The target was a DUF4224 domain-containing protein.

Target sequence: MKHFYNSKDVKELLGLGSLRTAQLRIQSLNEELKSKGYWIERGKIPITFFHEKYPYIEKKGAKEDDKTA

Starting antibody Fv, with heavy and light chains each numbered sequentially: VH: EVQLLESGGGLVQPGGSLRLSCAASGFTVSDYIMSWVRQAPGKGLEWVSSITPDEDRTYYADSVKGRFTISRDNSKNTLYLQMNSLRAEDTAVYYCARGTPVSKGQGAALDVWGQGTTVTVSS VL: QAVLTQPASLSASPGASASLTCTLRSGLSVADEGIYWYQQKPGSPPQYLLRYQSESRKQQGSGVPSRFSGSKDASANAGILLISGLQSEDEADYYCMIILMPALVFGGGTKLTVL

In silico complex, binder last:
């Protein structure tokens, strides 16, 4: 069970040319979370927030979320 | 057969309102990413708004934020665009379009389009 | 600067090939983007042609002939739509698009004339 994407996950999901680009995308998303008062962990991003910001990207490797039955 | 059919366009004065409809057949509208795209006379394509299947999140182009609302009615398998505070620059053909999420080179944004409905905003 | 730049027009002969470009503005890298292509004939809605990100991350639209293909020119920071074996019915407007989440951003379009 996975709650966060790391930079390798983001690179694969977005088809990015480099891991560095994926790290920069995570940094940008985390700056938005931090500005909204959320606690962040560097180098990863909550899966739900990622897909809110990237609504056209299919969720990677996640099982169906059974809390929303 | 997958089809989208827009309706509700017409002539309206600046500041007026219209509601566009997009009736879907051959698929369930709530399972897909649905979008509105417009095209002003003699001009290119401009994305207007999208709604996602999960959590019904909505997104808008900056040019229409606060004035337009995308929604859907699952019982009628129909997408809507409520347009308020219309301006002359909103004059366009409005298309609805369907997309699927992108995964590993699969999926398409806007893979099925309707015929369009014309909105003219003129004094 | 426009996000995507396409030449306004292009002409090519029947049976030849046309190479339509979609140049990303500085600050964006074509290496990081999937490039979508649409065809629009006069009086008709656009039709999806294909998506190209890489050879392993591409999709052909339903019913779209294989003579339509995508590629990239990294040195020009551009997506490319190649149409080989041009036919008169290929005369149309062609739009590229990228997703700058959540926005769908179109190029200005290229009118292809088949003479």
């Amino acid at each position: 069970m996975k709650h966060f994407y790391n930079s390798k996950d983001v690179k694969e999901l977005l088809g990015l040319g480099s891991l560095r680009t994926a790290q920069l995308r995570i940094q940008s998303l985390n700056e938005e979370l931090k500005s909204k008062g959320y606690w962040i962990e560097r180098g990863k991003i909550p899966i739900t927030f990622f897909h809110e910001k990237y609504p056209y990207i299919e969720k990677k490797g996640a099982k169906e979320d059974d809390k929303t039955a | 057969e997958v089809q989208l059919l827009e309706s509700g366009g017409g002539l309206v004065q600046p500041g007026g309102s219209l509601r566009l409809s997009c009736a879907a057949s051959g698929f369930t509208v709530s399972d897909y990413i649905m979008s509105w795209v417009r095209q002003a006379p003699g001009k290119g394509l401009e994305w207007v708004s999208s709604i996602t299947p999960d959590e019904d999140r909505t997104y808008y182009a900056d040019s229409v934020k606060g004035r337009f609302t995308i929604s859907r009615d699952n019982s009628k398998n129909t997408l809507y665009l409520q347009m308020n505070s219309l301006r002359a620059e909103d004059t366009a053909v409005y298309y609805c379009a369907r997309g699927t999420p992108v995964s590993k080179g699969q999926g398409a944004a806007l893979d099925v389009w309707g015929q369009g409905t014309t909105v003219t905003v003129s004094s | 600067q426009a996000v995507l730049t396409q030449p306004a027009s292009l002409s090519a002969s029947p049976g030849a090939s046309a190479s339509l470009t979609c140049t990303l503005r500085s600050g964006l890298s074509v290496a990081d983007e999937g490039i979508y292509w649409y065809q629009q004939k006069p009086g008709s809605p656009p039709q999806y042609l294909l998506r190209y990100q890489s050879e392993s991350r591409k999709q052909q639209g339903s019913g779209v002939p294989s003579r339509f293909s995508g590629s990239k020119d990294a040195s020009a920071n551009a997506g490319i739509l190649l149409i080989s074996g041009l036919q008169s019915e290929d005369e149309a407007d062609y739009y590229c698009m990228i997703i700058l989440m959540p926005a769908l951003v179109f190029g200005g379009g290229t009118k292809l004339t088949v003479l």

All structures, and all gains, losses and neutral effects described here, were computed rather than measured.

## Step 1: light I99->L

Consider light I99->L, in CDR-L3. Relative to the starting antibody, predicted affinity was raised, and this variant became the parent sequence. Both side chains rested against target Y56, but heavy V102 now also reached target I57. Moving the branch point may have eased packing around the tyrosine without sacrificing hydrophobic character.

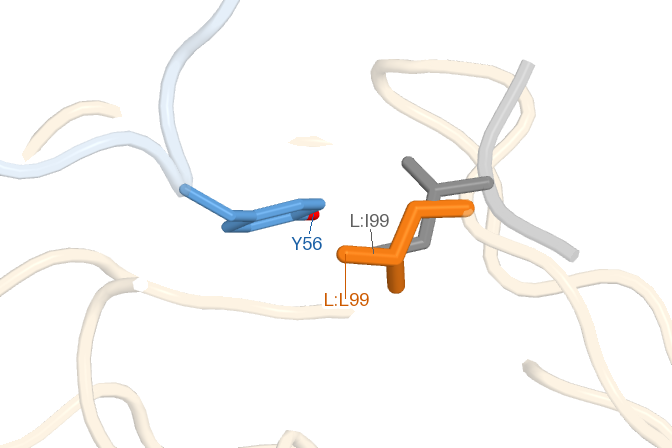
Light I99->L beside target Y56, with the old side chain gray, the new one orange and the target blue. Dashes in these pictures mark polar contacts in a single prediction; a bond that most other predictions lack is treated as absent in the text.

## Step 2: light M101->E

The binder bearing light M101->E was predicted to underperform the parent sequence. This CDR-L3 methionine had lain along target Y54, P55, Y56 and I57. Glutamate hydrogen-bonded to the target Y56 backbone but lost I57, while heavy V102 lost its contacts with target Y56, I57 and E58. A charge probably suited this largely nonpolar stretch poorly.

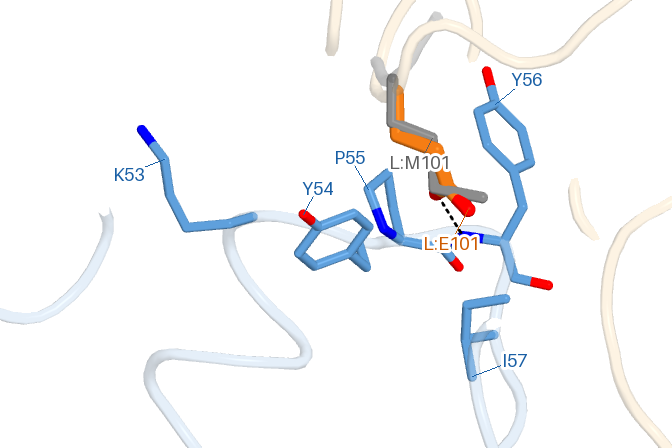
Light M101->E with target K53 through I57.

## Step 3: light R57->Y

In the light R57->Y variant, the modelled interaction was greatly weakened. The CDR-L2 arginine had donated a hydrogen bond to the backbone of target E12 and touched target G15. Tyrosine could not be placed reliably; its rigid ring presumably could not reproduce arginine's flexible reach.

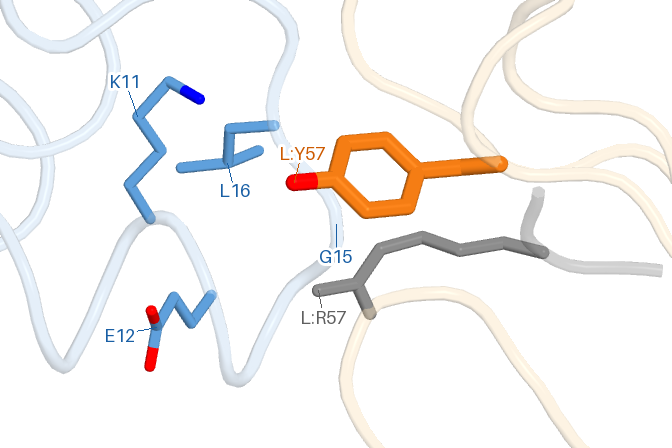
Light R57->Y near target K11, E12, G15 and L16.

## Step 4: light L99->Y

For light L99->Y, the computed call was far worse than the parent sequence. Leucine had packed against target Y56, whereas the variant had no dependable binding geometry. A site that accommodated isoleucine and leucine may have lacked room for a hydroxyl-bearing ring.

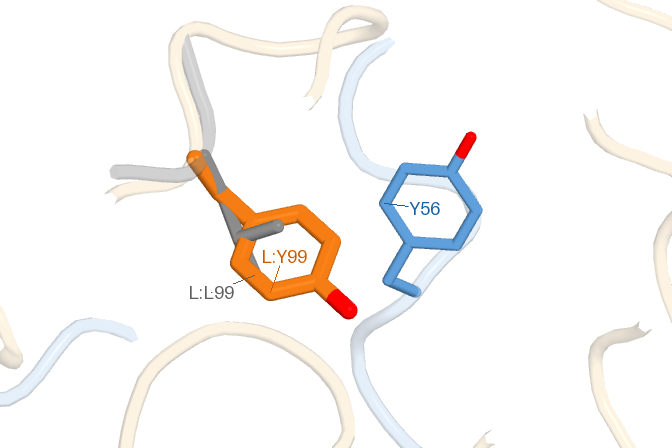
Light L99->Y next to target Y56.

## Step 5: heavy Y59->R

Consider heavy Y59->R, in CDR-H2. Predicted affinity fell far below that of the parent sequence. Tyrosine had leaned on target P55 and hydrogen-bonded to the target E52 backbone. Arginine's position was uncertain, but aromatic rings pack well against proline, and losing that pairing was a plausible cost.

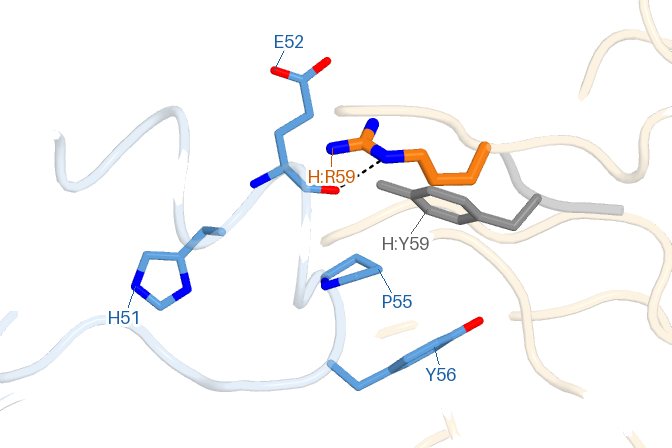
Heavy Y59->R with target H51, E52, P55 and Y56.

## Step 6: light R57->H

The binder bearing light R57->H was predicted to trail the parent sequence by a wide margin. No trustworthy arrangement replaced arginine's contacts with target E12 and G15. Histidine is shorter and mostly neutral, so this result, like that for tyrosine, suggested a need for a long, positively charged donor.

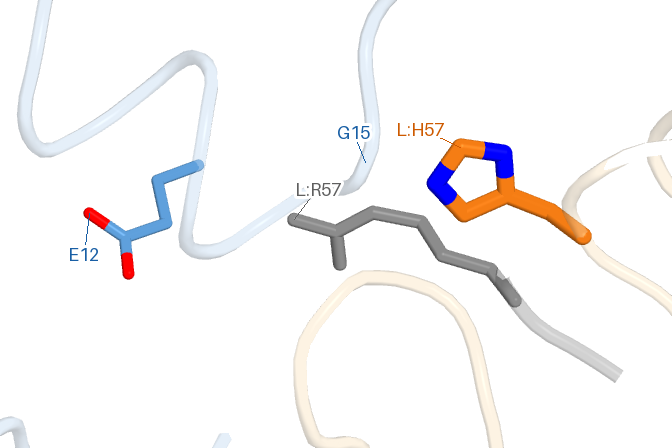
Light R57->H near target E12 and G15.

## Step 7: light D32->Y

In the light D32->Y variant, the computed interaction was much weaker. The CDR-L1 aspartate had touched target L16 and hydrogen-bonded to the target G17 backbone. Tyrosine's contacts remained unresolved, though its bulk may have fitted poorly where a compact acceptor had approached the main chain.

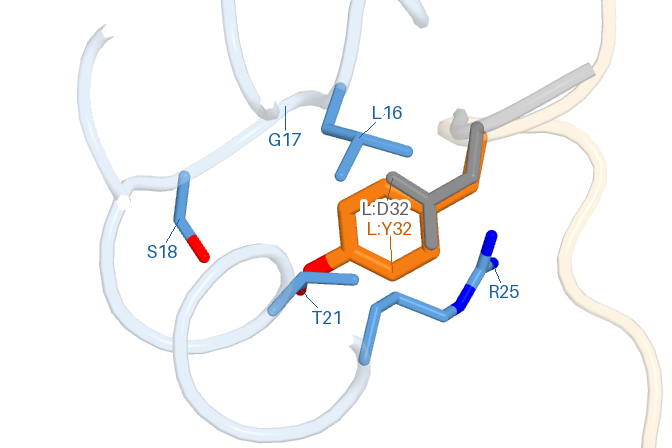
Light D32->Y laid onto the parent's pose, with target L16, G17, S18, T21 and R25.

## Step 8: heavy Y59->D

For heavy Y59->D, the prediction was far worse than for the parent sequence, and no binding mode could be assigned with confidence. Aspartate was probably too short to bridge target P55 and the E52 backbone as tyrosine had. With both charges disfavored here, loss of the phenolic ring seemed the common cause.

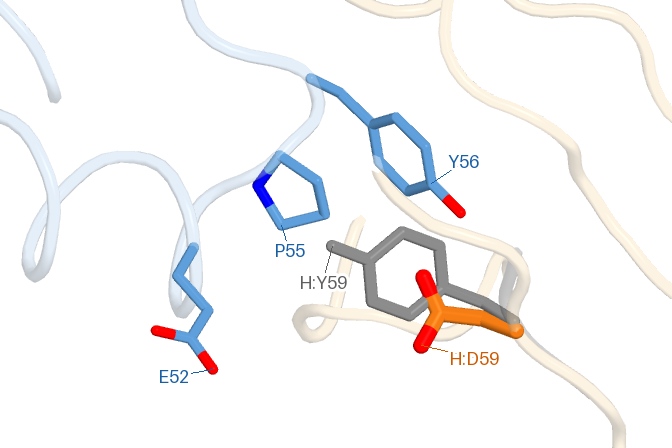
Heavy Y59->D laid onto the parent's pose, with target E52, P55 and Y56.

## Step 9: heavy S103->R

Consider heavy S103->R, in CDR-H3. Predicted affinity was neither appreciably raised nor lowered, so the parent sequence kept serine. Arginine preserved serine's contact with target E58 and added a salt bridge to it. The cost of desolvating the charges and ordering a long side chain may have offset that attraction.

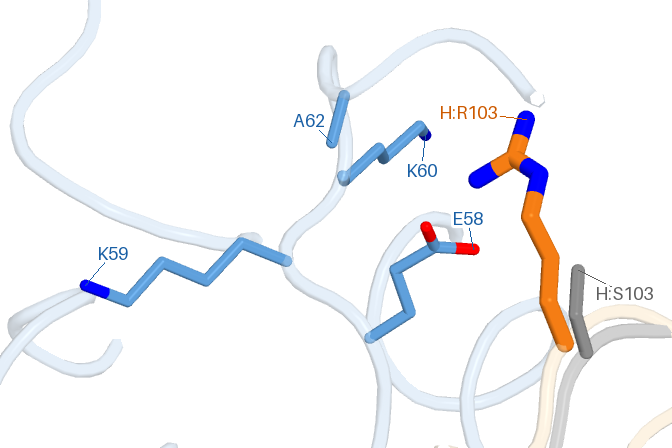
Heavy S103->R with target E58, K59, K60 and A62.

## Step 10: heavy V102->L

The binder bearing heavy V102->L was predicted to outperform the parent sequence, and replaced it. With either residue, this CDR-H3 position formed main-chain hydrogen bonds with target Y56 and E58 and packed against target I57. The unchanged contacts did not explain the gain, although leucine's extra length may have fitted the isoleucine more snugly.

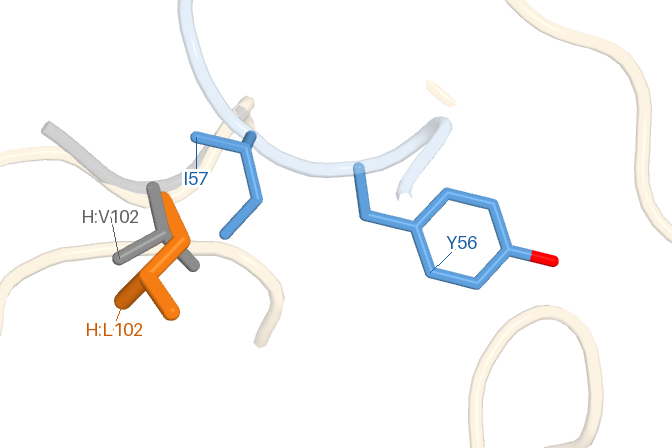
Heavy V102->L beside target Y56 and I57.

## Step 11: light P102->L

In the light P102->L variant, the predicted interaction was severely weakened. The CDR-L3 proline had sat against target P55, its backbone hydrogen-bonded to target Y56. Leucine instead engaged target K53, and the antibody shifted. Light M101 lost target P55 and Y56, and light Q53 lost its bond to the target L14 backbone. New contacts, including a salt bridge from heavy R57 to target E52, apparently did not compensate.

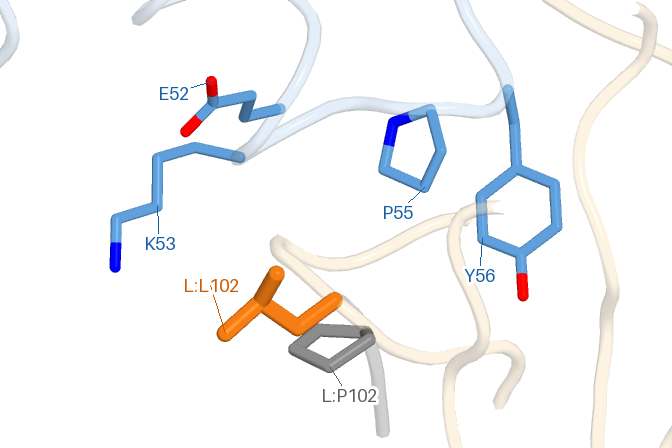
Light P102->L with target E52, K53, P55 and Y56.

## Step 12: light P102->G

For light P102->G, the computed call was far worse than the parent sequence. Proline's contacts with target P55 and Y56 gave way to an uncertain placement. Glycine offers no side chain for packing and may also have left the loop too mobile.

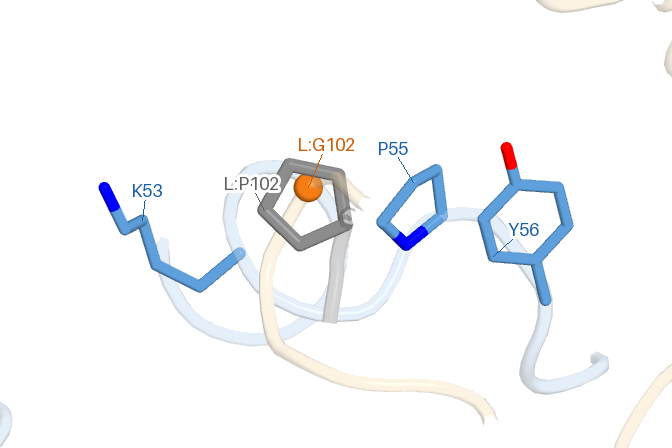
Light P102->G near target K53, P55 and Y56.

## Step 13: heavy L102->F

Consider heavy L102->F. Relative to the parent sequence, expected affinity was lowered. Phenylalanine still touched target I57, but the main-chain hydrogen bonds with target Y56 and E58 disappeared. The ring perhaps held the backbones apart, making leucine the best compromise in size among the residues tried.

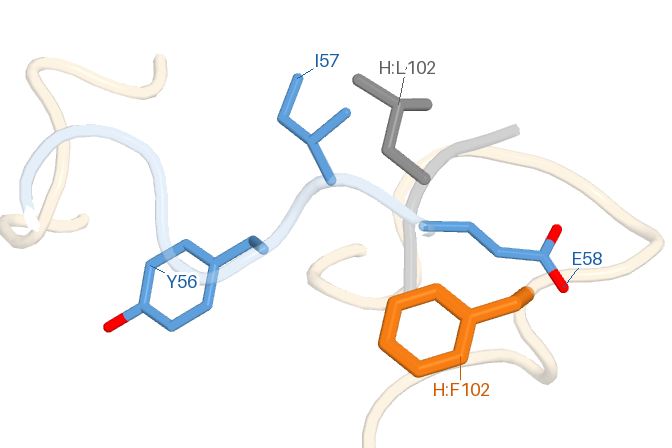
Heavy L102->F with target Y56, I57 and E58, the parent laid onto the variant's pose.

## Step 14: light M101->L

The binder bearing light M101->L fell far short of the parent sequence in predicted binding. Methionine had spanned target Y54 through I57, whereas leucine could not be positioned with any certainty. Hydrophobicity alone thus seemed insufficient; a flexible, unbranched chain may have been needed to follow this surface.

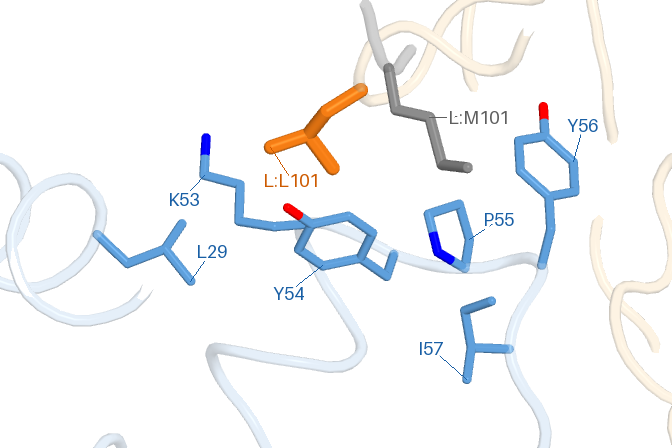
Light M101->L with target L29 and K53 through I57.

## Step 15: light P102->S

In the light P102->S variant, the modelled interaction was strengthened, and the mutation was retained. Serine kept proline's packing against target P55 and its backbone hydrogen bond to target Y56. Neighboring light M101 gained target K53 while leaving P55, Y56 and I57. These contacts did not readily explain the improvement, but serine may have avoided both leucine's bulk and glycine's looseness while relaxing proline's constraint.

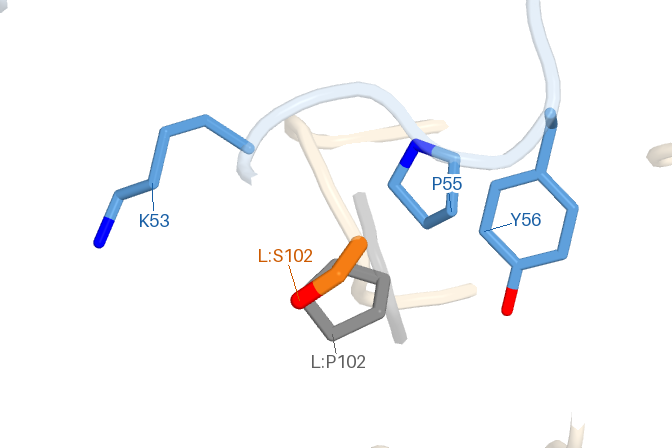
Light P102->S beside target K53, P55 and Y56.

## The resulting design and the target's preferences

The best design of the series combined light I99->L / heavy V102->L / light P102->S and was predicted to bind far better than the starting antibody.

Final sequence: VH: EVQLLESGGGLVQPGGSLRLSCAASGFTVSDYIMSWVRQAPGKGLEWVSSITPDEDRTYYADSVKGRFTISRDNSKNTLYLQMNSLRAEDTAVYYCARGTPLSKGQGAALDVWGQGTTVTVSS VL: QAVLTQPASLSASPGASASLTCTLRSGLSVADEGIYWYQQKPGSPPQYLLRYQSESRKQQGSGVPSRFSGSKDASANAGILLISGLQSEDEADYYCMILLMSALVFGGGTKLTVL

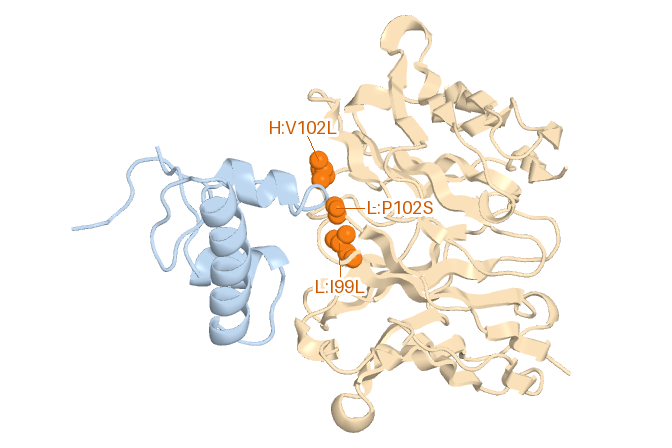
The whole final complex, with the target pale blue, the binder pale orange and the side chains that differ from the start as orange spheres.

The confidently modelled final interface centered on target Y56, which was surrounded by heavy I33, S50, L102 and A108 and light L99, S102 and L104. In this region, the predictions favored leucine at light 99 and heavy 102, flexible nonpolar methionine at light 101, and a small side chain, preferably serine, at light 102. They also favored tyrosine at heavy 59, linking target P55 to the E52 backbone.

A second patch, target E12 through G17, offered backbone hydrogen bonds to light D32, Q53 and R57. Here the predictions favored keeping a compact acceptor at light 32 and a long cationic donor at light 57.

They argued against the aromatic replacements tried at light 32, 57 and 99 and heavy 102, charged residues at heavy 59, glutamate or leucine at light 101, and leucine or glycine at light 102. An added salt bridge to target E58 brought no predicted advantage.